The starting design is a nanobody modelled against a sigma factor from Micromonospora, possibly a single domain of it, and it lies across a largely helical surface using all three CDRs and a little framework.

Target sequence: MDGAEPAFEEFVRARWTSPVRYGYVLTGSPHDAADLAQEALARLGSAWPRVVRRDNPDAYVRTTMARLHISW

Starting nanobody: QVQLVETGGGSVQAGDSLTLSCAASERIDSFWVLGWYRQVPGKEREPVAALRVLSGKTNYADSVEGRFTISRDNAKNTMYLRMSSLKPEDTAVYYCAAIADGYSGDGFDYWGQGTQVTVSS

Predicted structure:
Amino acid sequence: MDGAEPAFEEFVRARWTSPVRYGYVLTGSPHDAADLAQEALARLGSAWPRVVRRDNPDAYVRTTMARLHISW
Amino acid sequence: QVQLVETGGGSVQAGDSLTLSCAASERIDSFWVLGWYRQVPGKEREPVAALRVLSGKTNYADSVEGRFTISRDNAKNTMYLRMSSLKPEDTAVYYCAAIADGYSGDGFDYWGQGTQVTVSS
């Protein structure tokens, strides 16, 4: 639904490749990168109204990915 | 605040199995990451296993891969570490940890007090 705030679906369509590239930096694996990005985008979707009004969706995704990925 | 309490530690012989439990005071199905860490006195706490709650993906330290399994029971608000083929080098204090909710902050939000595991040869 269009309004004063952009739709989550439009954000994902425009920007999904950036989280995948960051995921590869974190994991070293294309498959793991895609999985990590997908989970972070799912969590953004649930938080979209809050994040789009109060925060940066791109930063939210990168931070979420970093918190989901445990460094060994 | 989320409270995490480990149980199930003890002394066993090399080759034995042992299952650690970690009970949470809140629903663990809403957490982001569940994890187990261990620490030998005088050394840094090291990661052992992690479970991403939404996807079910798991990660393990190389030293425990194939021998340890992290799991959970949402109905009991409990996560587990099943340890098999235990070795003397697995001797440590084991901590459960959780990232409960939200994207702000660094590292794990909550930690248990730890349970001792001792493996004799």

Numbering runs sequentially along each chain, without an antibody scheme. In CDR1, W32 rests on the target's R43, T64 and L68, and V33 on its L68 and I70. CDR2 faces an acidic patch, pairing R52 with target E39 and K57 with target D35. CDR3 surrounds target R67 with backbone hydrogen bonds, the side chain of I99 and a salt bridge from D109, while the nanobody's P47, A50, N59 and A61 cradle target W72. All structures and effects described here are computed, with each design judged at its predicted interface, and none is measured.

The first mutant is K57R+G102V. K57 in CDR2 makes the salt bridge to target D35, and the backbone of G102 in CDR3 hydrogen-bonds to target R67. The predicted affinity of this pair trails that of the parent sequence, the best design so far. No reliable pose emerges. Arginine keeps the charge, so the β-branched valine, which restricts backbone shape, is the more natural suspect, but the two are not separated.

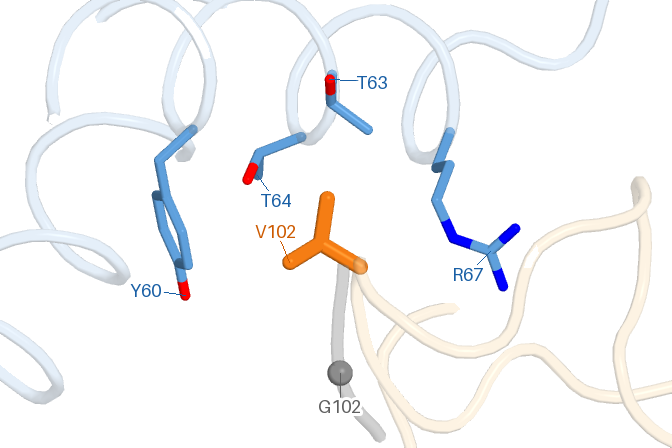
G102V beside target Y60, T63, T64 and R67, with the old side chain gray, the new one orange and the target's residues blue. In every panel, a dashed line is a polar contact in that particular model; a bond that most other predictions lack is treated as absent in the text.

A50L+K57R repeats that arginine at the D35 salt bridge and enlarges a CDR2 alanine touching target W72. Predicted binding is about the same, so the parent stays. L50 still meets W72, and both R57 and the nanobody's R52 pair with D35, while V33 leaves target I70 and S55 loses its hydrogen bond to target E39. Gains and losses may cancel, and arginine at 57 looks tolerable in this company.

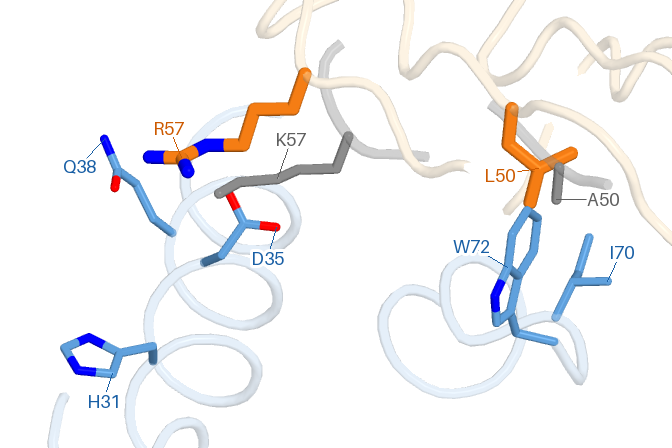
K57R and A50L with target H31, D35, Q38, I70 and W72.

V33Q+Y103L replaces the CDR1 valine on target L68 and I70 and the CDR3 tyrosine on target D55, Y60 and T63. This mutant's modelled affinity is higher than the parent's, and both replacements are carried forward. Q33 still packs against L68 and now hydrogen-bonds to its backbone, while L103 keeps only the Y60 contact. The nanobody's P47 reaches target I70 and its L54 reaches target A42, although R52 loses its salt bridge to E39. Glutamine may help by satisfying a backbone polar group as valine cannot, but the credit belongs to the pair.

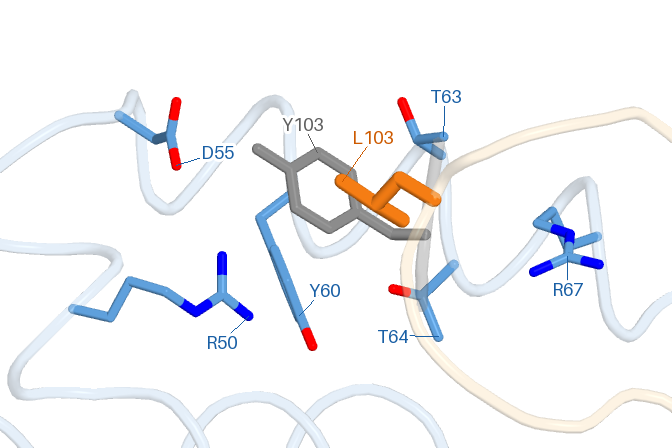
Y103L with target R50, D55, Y60, T63, T64 and R67.

F31D+Q33F alters CDR1, where the backbone of F31 hydrogen-bonds to target R43 and Q33 holds target L68. The expected affinity falls far below the parent's, and the complex cannot be placed with confidence. Phenylalanine cannot make glutamine's hydrogen bond, and exchanging an aromatic ring for a charge at 31 could unsettle the loop.

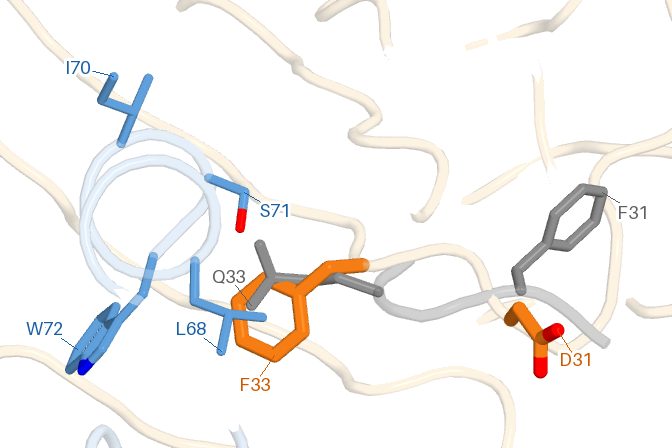
Q33F and F31D near target L68, I70, S71 and W72.

D106P changes a CDR3 residue with no persistent target contact. Computed binding is essentially unchanged, and the proline is not kept. It just grazes target A66 and R67, and the nanobody's R52 picks up a hydrogen bond to the backbone of target D35. This position seems peripheral to the interface.

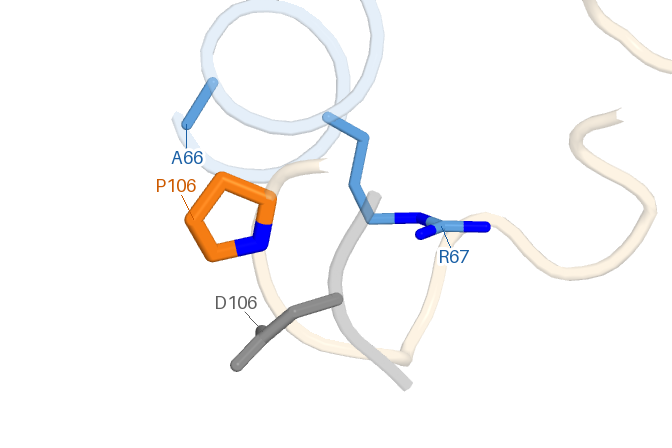
D106P next to target A66 and R67.

G102H puts a side chain on the CDR3 glycine whose backbone bonds to target R67. The mutant's predicted affinity is higher, and it becomes the parent sequence. H102 lies against target Y60, T63, T64 and R67, and the neighbouring D101 gains a hydrogen bond to Y60. A flat, polar ring probably fills space that glycine leaves empty among these partly polar side chains. Unlike the valine tried earlier, it does so without branching next to the backbone.

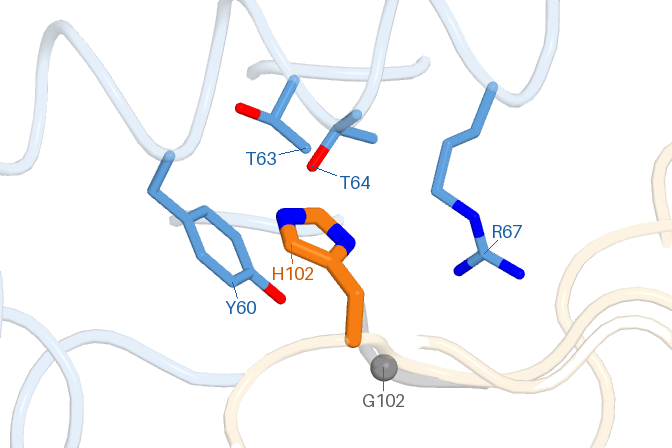
G102H among target Y60, T63, T64 and R67.

L54A+I99D shortens the CDR2 leucine on target A42 and makes an acid of the CDR3 isoleucine on target R67. The modelled affinity lags far behind the parent's, with no dependable pose. Aspartate beside arginine sounds attractive, but I99 may serve as a greasy support for the arginine's stem. Alanine also gives up hydrophobic surface, so either replacement could be responsible.

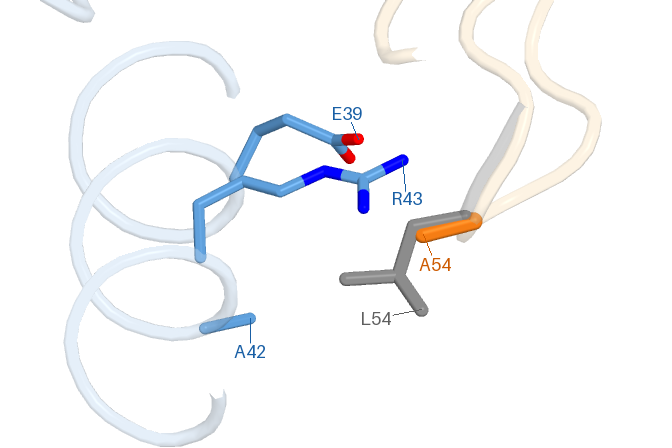
L54A, laid onto the earlier design's pose, with target E39, A42 and R43.

Q33L+R52L places leucines at the CDR1 glutamine bonded to target L68 and the CDR2 arginine now lying on target L36 and E39. Binding is predicted to be much weaker, and no convincing complex forms. The pair removes both a hydrogen-bonding side chain and a positive charge beside the acidic patch, and hydrophobic contact apparently does not make up for them.

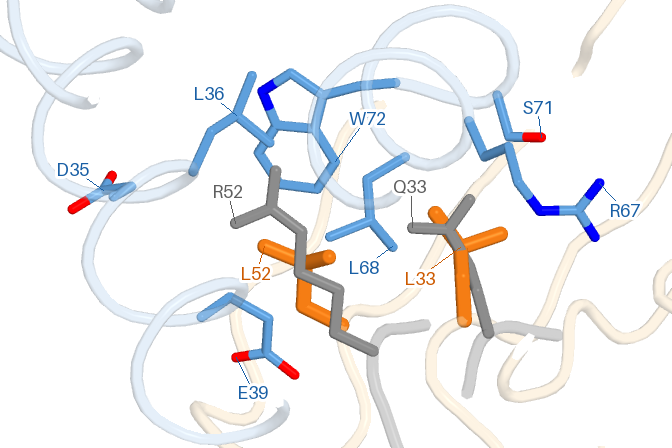
R52L and Q33L with target D35, L36, E39, R67, L68, S71 and W72.

L54I exchanges the CDR2 leucine on target A42 for its isomer. The computed affinity is far lower than the parent's. I54 packs against target R43 instead, and in CDR3, H102 loses target T64 while D101 comes to rest on target Y60. Moving the branch toward the backbone may shift how the nanobody sits, though these modest contact changes do not explain so large a loss.

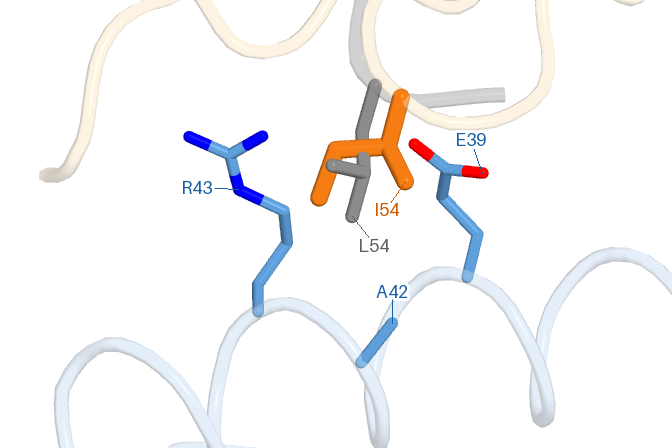
L54I beside target E39, A42 and R43.

R52L+I99F replaces the CDR2 arginine on target L36 and E39 together with the CDR3 isoleucine on target R67. The predicted affinity falls well short of the parent's, and the pose is unresolved. Both mutants containing R52L fare very poorly, which points toward the arginine, although a phenyl ring might also crowd the loop around R67.

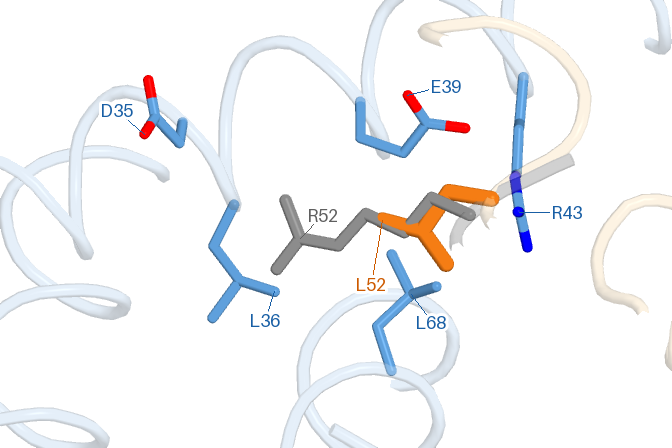
R52L with target D35, L36, E39, R43 and L68.

S55H+I99N changes the CDR2 serine that hydrogen-bonds to target E39, along with the isoleucine against target R67. Modelled binding is much weaker, without a trustworthy pose. Histidine may be too large to reproduce serine's close approach, and asparagine lacks isoleucine's hydrophobic surface. Acidic, aromatic and amide residues at 99 all accompany large losses, but never as the only change.

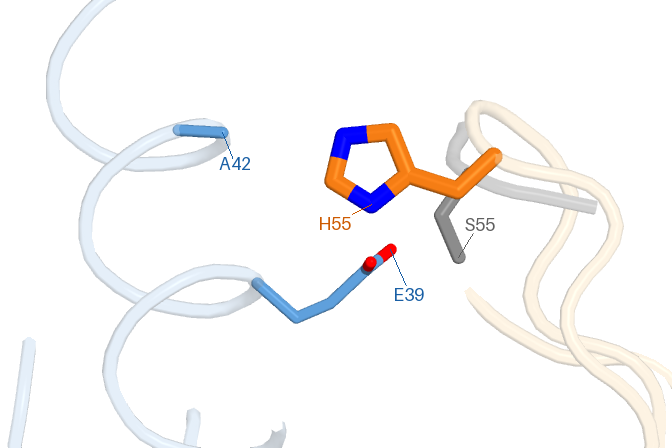
S55H, laid onto the earlier design's pose, near target E39 and A42.

L54W+K57D enlarges the leucine on target A42 and reverses the charge of the lysine paired with target D35, both in CDR2. The expected affinity is far lower than the parent's, and no binding geometry is settled. Aspartate would be likely to repel D35, and tryptophan may not fit where even isoleucine is poorly accepted.

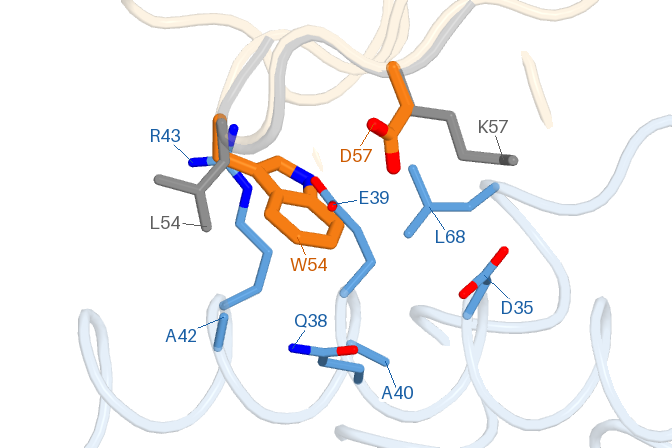
L54W and K57D, laid onto the earlier design's pose, with target D35, Q38, E39, A40, A42, R43 and L68.

V53Y+L103E alters a CDR2 valine that just brushes target R43 and the CDR3 leucine now packed on target R50, V51 and Y60. The computed affinity trails the parent's by a wide margin. Y53 only skims target E39, and E103 makes no lasting contact. Along CDR3, A100 loses its backbone bond to target R67, D101 its bond to Y60 and H102 its contact with target T63. Losing a hydrophobic anchor at 103 plausibly loosens the loop, though the tyrosine may contribute.

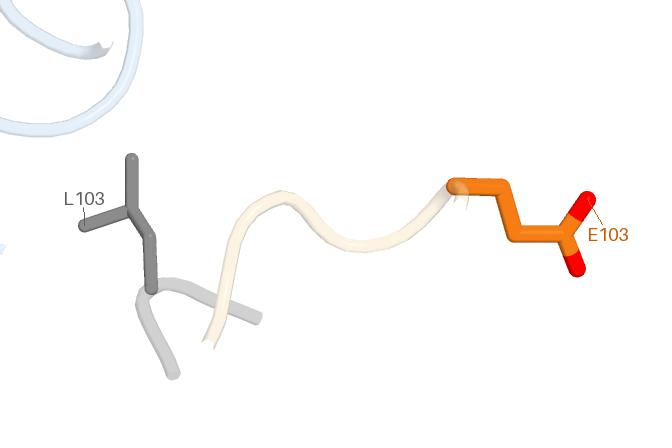
L103E, with the old binder laid onto the new pose and no target residue close enough to be drawn.

R52H changes only the CDR2 arginine on target L36 and E39. Predicted binding is far weaker, and the model finds no secure pose. Here the loss belongs to position 52 alone. Histidine, like leucine, is shorter and usually uncharged, suggesting that the acidic patch favors a long, positive side chain even when it is not forming a salt bridge.

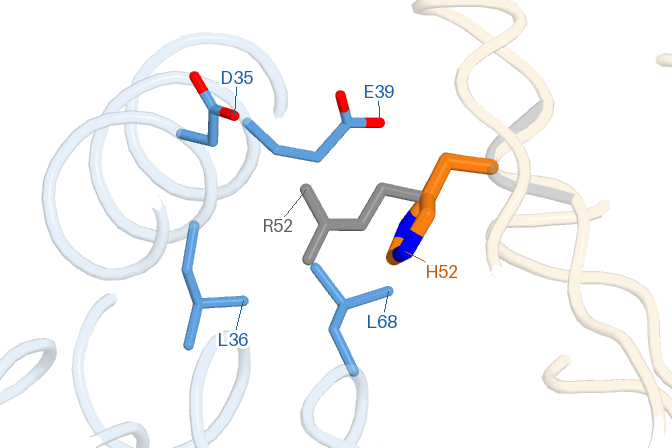
R52H, laid onto the earlier design's pose, with target D35, L36, E39 and L68.

W32L+A100G trims the CDR1 tryptophan spread over target R43, Y60, T64 and L68, and the CDR3 alanine whose backbone bonds to target R67. The mutant's modelled affinity is higher, and both replacements enter the parent sequence. L32 retains R43 and T64, and G100 keeps the backbone bond. New salt bridges join D101 to target R43 and R52 to target D35, and the backbone of S55 bonds to target E39, although H102 releases T64 and R67. Less bulk and a more flexible CDR3 may let these polar partners meet, but neither replacement is tested alone.

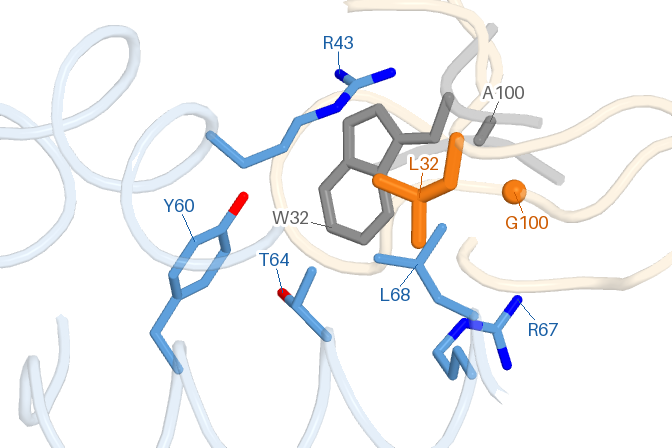
W32L and A100G with target R43, Y60, T64, R67 and L68.

D109F replaces the CDR3 aspartate that forms a salt bridge with target R67. Its predicted affinity is far below the parent's, with no well-defined pose. The likely cause is removal of the countercharge for an arginine that the loop closely surrounds, perhaps compounded by the ring's bulk.

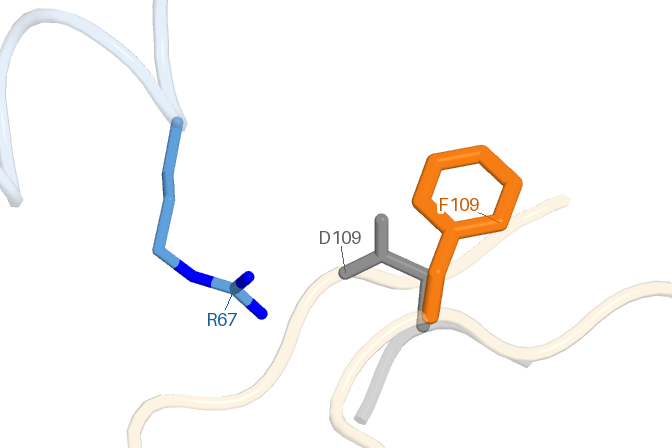
D109F, laid onto the earlier design's pose, beside target R67.

L32F+Q33V changes the CDR1 leucine on target R43 and T64 and returns the glutamine bonded to target L68 to valine. Binding is computed to be much weaker. F32 adds contact with L68 and V33 regains target I70, but the hydrogen bond to L68 disappears. P47 leaves I70, R52 loses its salt bridge to target D35, L54 slides from target A42 to E39, and K57 pairs with target D32. The extra hydrophobic contact seems a poor trade for the lost polar bonds and the shift in CDR2.

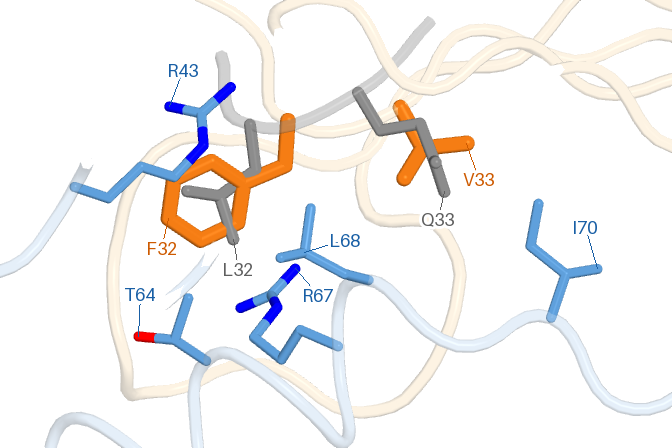
L32F and Q33V with target R43, T64, R67, L68 and I70.

The best design overall carries W32L+V33Q+A100G+G102H+Y103L. It has a confidently modelled interface and is predicted to bind far better than the starting nanobody.

Final nanobody: QVQLVETGGGSVQAGDSLTLSCAASERIDSFLQLGWYRQVPGKEREPVAALRVLSGKTNYADSVEGRFTISRDNAKNTMYLRMSSLKPEDTAVYYCAAIGDHLSGDGFDYWGQGTQVTVSS

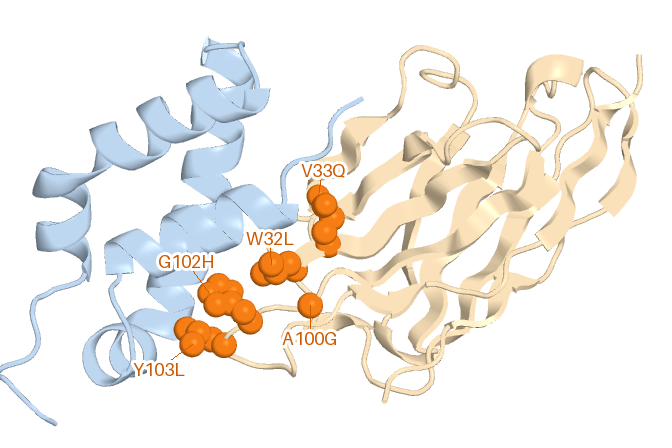
The whole final complex, with the target pale blue, the nanobody pale orange and the side chains that differ from the start as orange spheres.

Against this target, the predictions favor charges matched on both sides of the interface. The target's D35 and E39 want a long cation at nanobody position 52, a positive residue at 57 and probably a small hydrogen-bonding one at 55. Target R67 is best served by D109, the backbone of G100 and G107, and apparently the packing of I99, while D101 links target R43 and Y60.

Between the charges, shape seems to matter more than bulk. The models prefer leucine at 54 against target A42 and R43, histidine at 102 against target Y60 and T63, and, on the evidence of paired replacements, leucines at 32 and 103, glycine at 100 and a glutamine at 33 that reaches the backbone of target L68. The nanobody's P47, A50, N59 and A61 hold target W72, though that patch is little tested. The clearest things to avoid are histidine at 52, isoleucine at 54 and phenylalanine at 109, each very costly on its own in the predictions. Acids at 57 or 103, hydrophobic residues at 33 and replacements of I99 also look unfavorable, but only ever alongside another change.